# Mutating an antibody against the toxin HicA

The target was HicA from Thermodesulfobacteriota, the toxin of a bacterial toxin–antitoxin pair. Its site combined helical surface, loops and the acidic C-terminal end, and the binder was an antibody Fv with heavy and light chains.

Target sequence: MTTYDKRLERIKRNPKDVKFTDLVSILLHYGFVEVRSKGSHRIFKHPSWNGILTLQEIRGKAKPYQVRQAIKAIEEVKHENE

Starting antibody: VH: QVQLVQSGAEVKKPGSSVKVSCKASGYTFTRGYIHWVRQAPGQGLEWIGYIRPRNDNTEYNQKFKDKATITADESTNTAYMELSSLRSEDTAVYYCARWTYNVAYWGQGTLVTVSS VL: DIQMTQSPSTLSASVGDRVTITCSASSSDWAVHWYQQKPGKAPKLLIYTNSFLASGVPARFSGSGSGTEFTLTISSLQPDDFATYYCHQRSHSSATFGQGTKVEVK

Co-folded model of the target and the binder:
Amino acid sequence: MTTYDKRLERIKRNPKDVKFTDLVSILLHYGFVEVRSKGSHRIFKHPSWNGILTLQEIRGKAKPYQVRQAIKAIEEVKHENE
Amino acid sequence: QVQLVQSGAEVKKPGSSVKVSCKASGYTFTRGYIHWVRQAPGQGLEWIGYIRPRNDNTEYNQKFKDKATITADESTNTAYMELSSLRSEDTAVYYCARWTYNVAYWGQGTLVTVSS
Amino acid sequence: DIQMTQSPSTLSASVGDRVTITCSASSSDWAVHWYQQKPGKAPKLLIYTNSFLASGVPARFSGSGSGTEFTLTISSLQPDDFATYYCHQRSHSSATFGQGTKVEVK
């Protein structure tokens, strides 16, 4: 289990207290790329995933529902690796 | 233990076709994509296209759209690439590959030589 | 679709040199990956998603960049590092390699 796999499990247990920079680092590790920023919205895509992930940073934290959306997207990408 | 094993080298005449196989093992074949890449002697890597074996969805580099046909057989865990109307400039090593977000698996390569 | 321009095409260097290879992409939407290739062998992944080191790759390799400009750096060139290097980018419908950079002994 990688350091990033451990980080992913940590945010799954507590999505309400996630630093925005930590979430972004995890996303990048799993192959997501930030494609542009507009205002407070940061948009991420992945070549093997048909969605668009939109995240907002509020006082250094990610919004819990967006953390849950990111986790779901990461799990779908991870499934393709297995 | 992921392995991609390709069919052997081929020598072909101009105007003919060739079908290269890529047998996958060590993972669930319907997960992810199989890519095809060629490399002419002394040249760089060129992406040809991919197939998603789960639903047979394919995408091609426009350069190869009328040259290559990529297929997959889930029952044998094998992907294929057929090249048509071969010309001498199609002489190259052809690779199949599986790329995840952090790992790349490549077949051993198949040399296709086109000569008259 | 995606176009990638890599420079230089050839680079002469000595063991111990710092080597820098650059790659420009036509699209800012996708990650860049770096490969090493030696004659007669399939490419080997070095860097994934711009800057992450692939498993088993020495720490002297690093990647940086975002948007359309990306760099592979070898901090202190070793004898095993004389090879050809490719940048690579994928989208939902395409993939592209740079034309390659051959790093050869000076």
């Amino acid at each position: 289990m990688t350091t990033y796999d451990k980080r992913l499990e940590r945010i799954k247990r507590n999505p309400k207290d996630v630093k925005f920079t930590d979430l972004v680092s995890i996303l990048l590790h799993y192959g997501f790329v930030e494609v542009r920023s507009k205002g407070s919205h940061r948009i991420f895509k992945h070549p093997s995933w048909n969605g668009i992930l939109t995240l907002q940073e509020i006082r250094g934290k990610a919004k819990p529902y967006q953390v849950r959306q990111a986790i779901k997207a990461i799990e779908e990408v991870k499934h393709e690796n297995e | 233990q992921v392995q991609l094993v390709q069919s052997g080298a081929e020598v072909k005449k101009p105007g003919s076709s060739v079908k290269v196989s890529c047998k996958a093992s060590g993972y669930t074949f319907t997960r992810g994509y199989i890519h095809w890449v060629r490399q002419a002697p002394g040249q760089g890597l060129e992406w040809i296209g991919y197939i998603r074996p789960r639903n047979d969805n394919t995408e091609y580099n426009q350069k190869f759209k009328d040259k290559a046909t990529i297929t997959a057989d889930e029952s044998t865990n094998t992907a294929y690439m057929e090249l048509s109307s071969l010309r001498s400039e199609d002489t190259a090593v052809y690779y199949c590959a599986r790329w995840t977000y952090n790992v790349a698996y490549w077949g051993q390569g198949t040399l296709v030589t086109v000569s008259s | 679709d995606i176009q990638m321009t890599q420079s230089p095409s050839t680079l002469s260097a000595s063991v111990g040199d710092r080597v820098t290879i650059t790659c420009s992409a036509s699209s800012s939407d996708w990650a860049v990956h770096w490969y090493q290739q030696k004659p007669g062998k399939a490419p080997k992944l070095l860097i994934y998603t711009n800057s992450f080191l692939a498993s088993g790759v020495p720490a002297r390799f690093s990647g940086s960049g975002s948007g359309t400009e990306f760099t592979l750096t070898i901090s202190s060139l070793q004898p095993d590092d004389f090879a050809t290097y490719y940048c690579h980018q994928r989208s939902h419908s395409s993939a592209t390699f740079g034309q390659g950079t051959k790093v050869e002994v000076k």

Residues are numbered sequentially along each chain, not by an antibody convention. Every structure here, and every gain, loss or lack of change, was computed rather than measured. Each design was made from the running best and compared with it.

## Heavy Y101L

Heavy Y101L was predicted to weaken binding greatly. Tyr101, in CDR-H3, had rested against target Tyr30 and Asn81, and with leucine the complex could not be placed reliably. Leucine is hydrophobic but lacks the flat ring and hydroxyl that probably suited this partly polar patch.

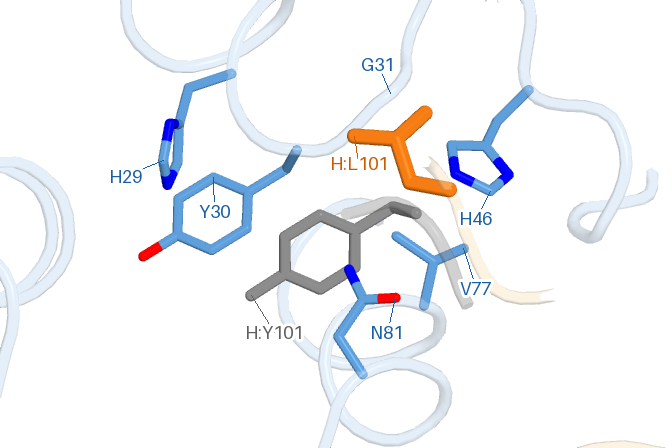
Heavy Y101L near target Tyr30 and Asn81, with the old side chain in gray, the new in orange and target residues in blue. Dashes in these pictures mark polar contacts in a single prediction; some don't hold up in repeat predictions, and the text doesn't count them.

## Light S28W

Light S28W gave a poorer predicted binder. The CDR-L1 serine had only grazed target Glu34 and Val35, and the tryptophan design had no well-defined binding mode. There may have been too little room for an indole.

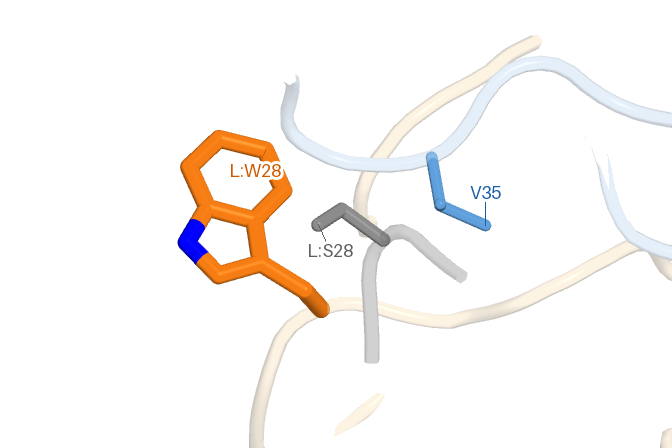
Light S28W beside target Val35.

## Heavy T28Q

Heavy T28Q was predicted to be neutral. Thr28, in CDR-H1, had just brushed target Glu82, and glutamine found no lasting partner, as might be expected at the rim of the site.

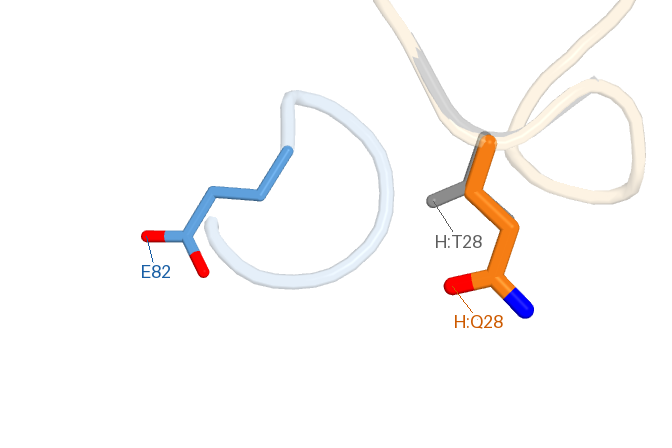
Heavy T28Q near target Glu82.

## Heavy R52Y

Heavy R52Y left predicted binding about the same. The CDR-H2 arginine had formed a salt bridge with target Glu80, whereas tyrosine made no persistent contact, and heavy Arg31 also stopped packing against Glu80. The bridge seemed dispensable, perhaps because heavy Arg54 also paired with that glutamate. The arginine was kept.

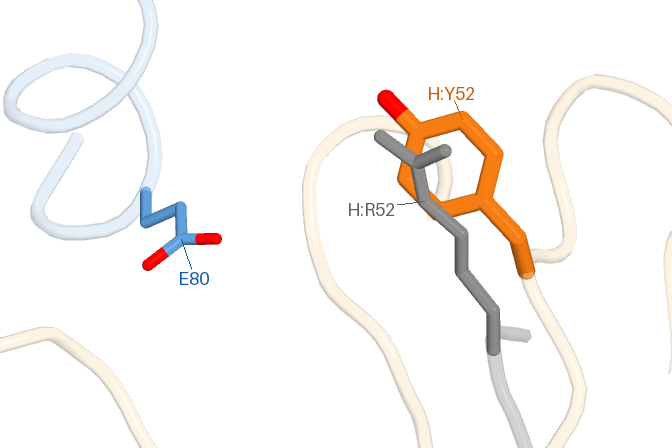
Heavy R52Y near target Glu80.

## Heavy Y101H

With heavy Y101H, the antibody was less likely to bind, by the model. No dependable arrangement replaced the tyrosine's packing on target Tyr30 and Asn81. The loss was smaller than with leucine, suggesting that a flat, polar ring was a partial substitute in CDR-H3.

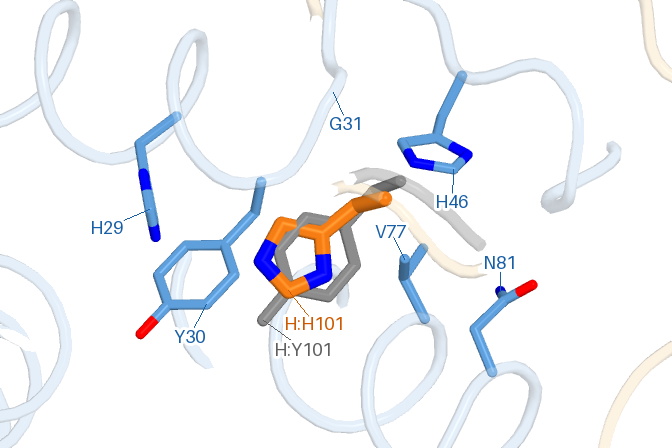
Heavy Y101H among target Tyr30, Val77 and Asn81.

## Heavy R98M

Heavy R98M was predicted to be deleterious. Arg98, in CDR-H3, had hydrogen-bonded to the backbone of target Glu80, and with methionine the docking became uncertain. Methionine is long but neither charged nor a hydrogen-bond donor, which plausibly mattered beside an acidic terminus.

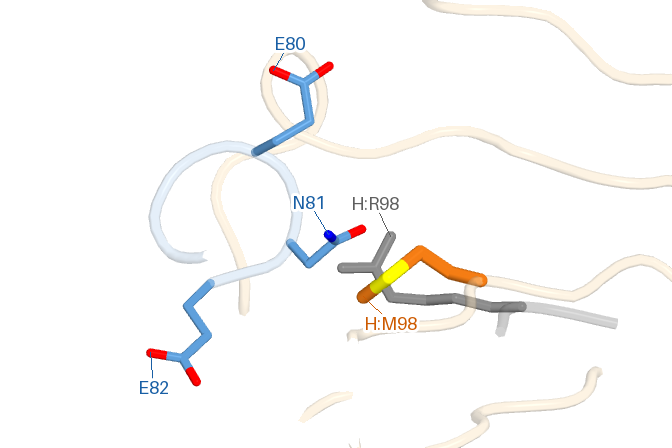
Heavy R98M beside target Glu80, Asn81 and Glu82.

## Heavy Y101Q + light D29F + light Y48R

Heavy Y101Q + light D29F + light Y48R made a much poorer predicted binder. Heavy Tyr101 had packed on target Tyr30 and Asn81. Light Asp29, in CDR-L1, had touched target Val35 and formed a salt bridge with Lys45, while light framework Tyr48 had engaged target His29. Two aromatic rings and a negative charge went at once, and no convincing complex emerged, so no single mutation could be blamed.

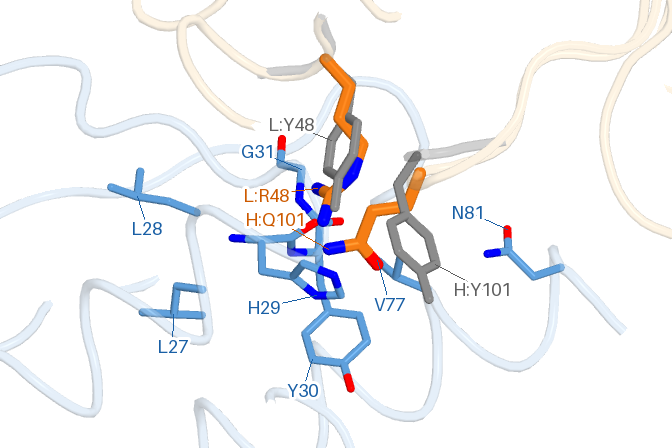
Heavy Y101Q and light Y48R laid onto the earlier design's pose, near target His29, Tyr30 and Asn81.

## Light Y48N

Light Y48N was predicted to weaken binding. The framework tyrosine had both lain against target His29 and hydrogen-bonded to it, and the asparagine design had no settled position. Asparagine can hydrogen-bond too, but probably lacked the reach and ring surface.

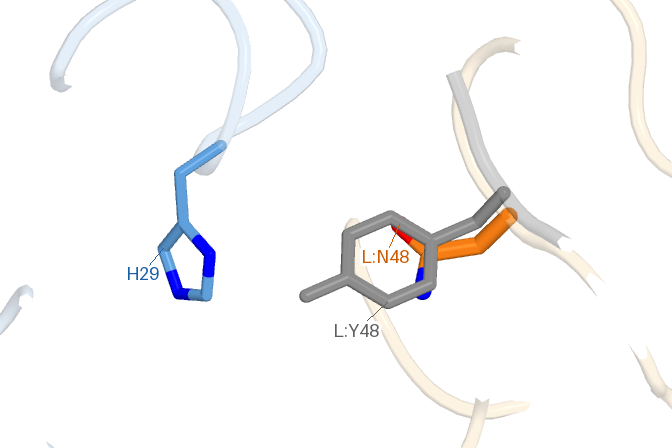
Light Y48N next to target His29.

## Light D29T

Light D29T made the antibody far less likely to bind, by the model. The CDR-L1 aspartate had contacted target Val35 and paired with Lys45; with threonine, the model could not place the antibody with confidence. Losing the charge was the likely cause, consistent with the earlier design carrying phenylalanine here.

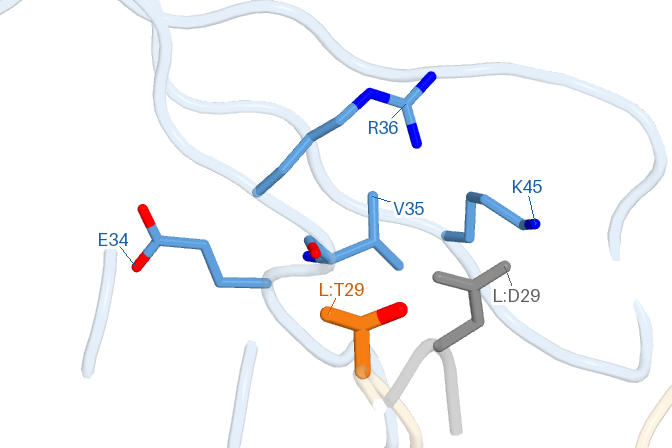
Light D29T laid onto the earlier design's pose, near target Val35 and Lys45.

## Heavy T100V

Predicted binding was essentially unchanged by heavy T100V. Valine, similar in shape to threonine, still packed from CDR-H3 onto target Asn81, so the hydroxyl appeared unnecessary. Heavy Asn102 gained contact with target His29 and light Thr49 a hydrogen bond to the target Leu28 backbone, while heavy Arg98 lost its bond to the target Glu80 backbone. The starting antibody remained the running best.

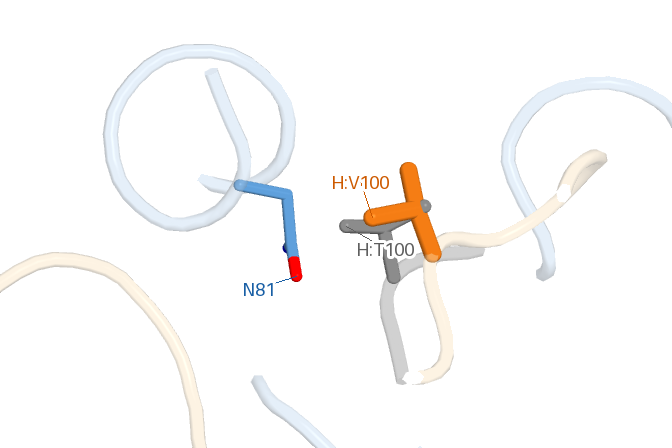
Heavy T100V against target Asn81.

## Heavy G32Y

Heavy G32Y was predicted to be strongly deleterious. Gly32, in CDR-H1, had hydrogen-bonded through its backbone to target Glu80, and the tyrosine design gave no trustworthy complex. A large ring probably obstructed the close approach that glycine allowed.

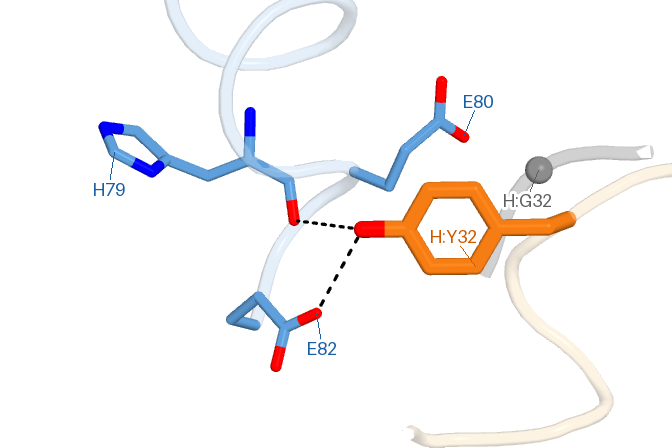
Heavy G32Y near target His79, Glu80 and Glu82.

## Light H92R

Light H92R produced a better predicted binder and became the running best. The CDR-L3 histidine had packed on target Pro47 and hydrogen-bonded to the backbone of His46 and Trp49. Arginine kept these contacts and also reached the backbone of target Gly51. Its length and multiple donors seemed well suited to the loop's carbonyls.

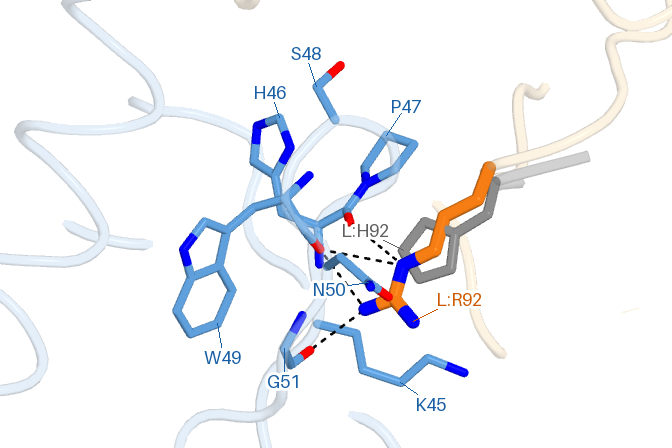
Light H92R at the target loop running from Lys45 to Gly51.

## Light N50Y

Light N50Y was predicted to strengthen binding, and joined H92R in the running best. The CDR-L2 asparagine had made no consistent contact, but tyrosine lay against target Leu28 and Val33, and heavy Tyr101 gained contact with target Val77. Covering those hydrophobic side chains was a plausible source of the gain.

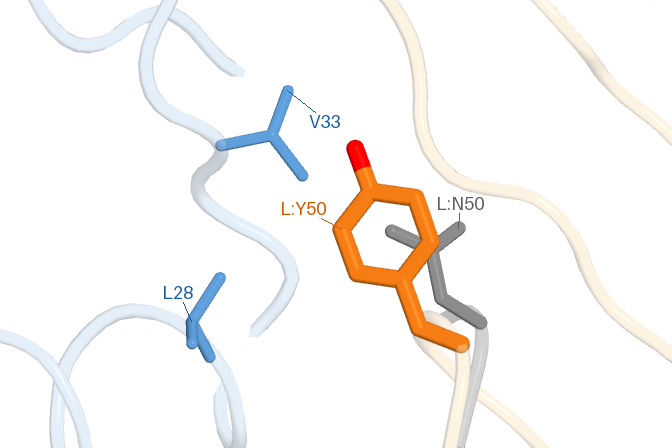
Light N50Y against target Leu28 and Val33.

## Light F52N

Predicted binding weakened sharply with light F52N. The CDR-L2 phenylalanine had covered target Tyr4, Leu28 and His29, whereas asparagine only skimmed His29. The heavy chain's contacts shifted too: it gained a salt bridge to target Glu82 and hydrogen bonds to Asn81, but lost its Arg52 bridge and its Gly32 and Arg31 bonds to the target backbone. The new polar contacts apparently could not make up for the missing ring.

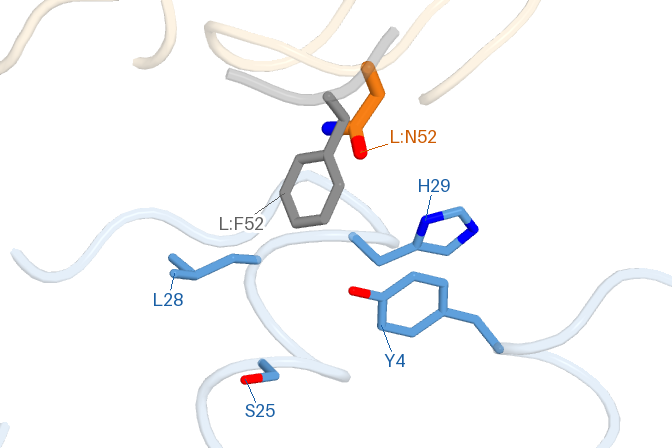
Light F52N facing target Tyr4, Ser25, Leu28 and His29.

## Heavy Y33D

Heavy Y33D was less likely to bind, by the model. The CDR-H1 tyrosine had leaned on target Ser48, and aspartate held no contact. Heavy Gly32 and Arg52 also let go of target Glu80, so the added negative charge may have disturbed the grip on the acidic terminus.

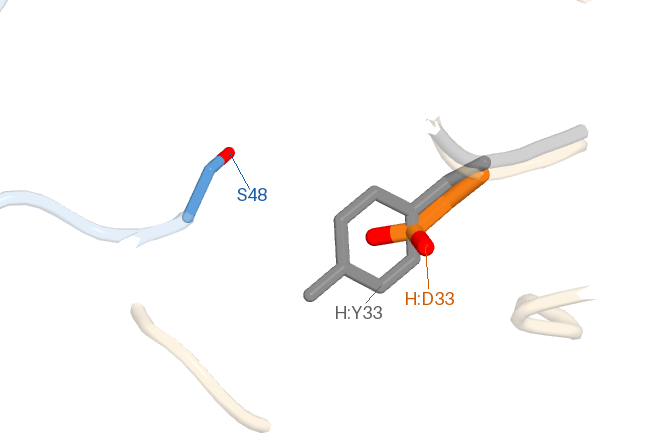
Heavy Y33D near target Ser48.

## Heavy R31K + T100V + N102A

Heavy R31K + T100V + N102A was predicted to be beneficial and became the running best. In CDR-H1, Arg31 had packed on target His79 and Glu80 and bonded to the Glu82 backbone. Lysine kept the charge, bonded to the His79 backbone instead, and lay along the whole stretch from His79 to Glu82. In CDR-H3, Val100 only grazed target Asn81 and Glu82, where threonine had packed on Asn81, and Ala102 brushed target His29 as asparagine had.

Between them, heavy Tyr101 gained packing on target Gly31 and His46 and a hydrogen bond to Glu82, though it left Lys78. Heavy Arg54 lost its salt bridge to target Glu80, and heavy Gly32 lost a bond to that residue while retaining its backbone-to-backbone link. The tyrosine may have seated better, but no single mutation could be credited; T100V alone had been neutral in the starting antibody.

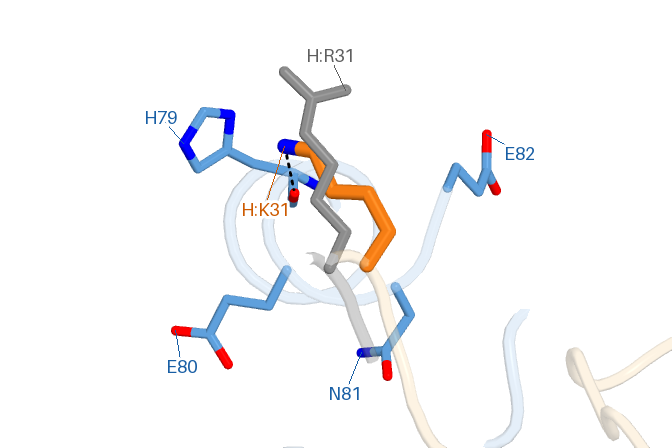
Heavy R31K beside target His79, Glu80, Asn81 and Glu82.

## The overall best design

The best design carried heavy R31K + T100V + N102A and light N50Y + H92R. It was a far better predicted binder than the start, with a confidently modelled interface, although light Tyr50 was no longer among its clear contacts.

Final antibody: VH: QVQLVQSGAEVKKPGSSVKVSCKASGYTFTKGYIHWVRQAPGQGLEWIGYIRPRNDNTEYNQKFKDKATITADESTNTAYMELSSLRSEDTAVYYCARWVYAVAYWGQGTLVTVSS VL: DIQMTQSPSTLSASVGDRVTITCSASSSDWAVHWYQQKPGKAPKLLIYTYSFLASGVPARFSGSGSGTEFTLTISSLQPDDFATYYCHQRSRSSATFGQGTKVEVK

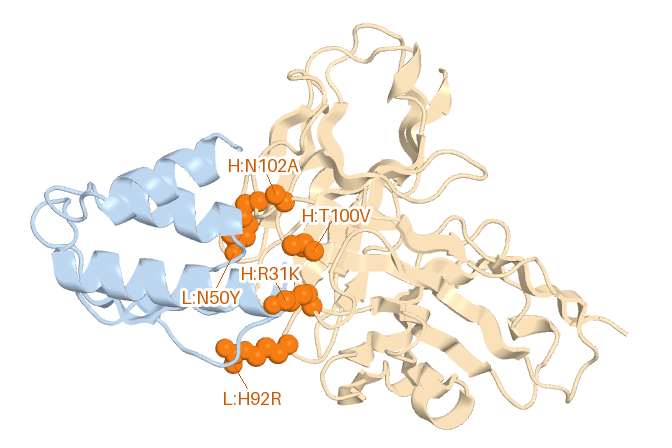
The whole final complex, with the target in pale blue, the antibody in pale orange and the side chains that differ from the start as orange spheres.

## What HicA wants from a binder

The predictions favored aromatic rings around target Leu28, His29 and Tyr30: tyrosine at heavy 101, light 48 and light 50, and phenylalanine at light 52. Along the target's Lys45 to Gly51 loop, they favored aspartate at light 29 for the lysine, arginine at light 92 for the backbone, and tyrosine at heavy 33 for Ser48. At the acidic C-terminus, they favored arginine at heavy 98 and glycine at heavy 32, with lysine at heavy 31 supported only in combination.

The changes to avoid were shrinking those rings, removing the charge at light 29 or heavy 98, putting an acid at heavy 33, and adding bulk at heavy 32 or light 28. Heavy 28, 52 and 100 each tolerated the substitution tried, with little change in predicted binding.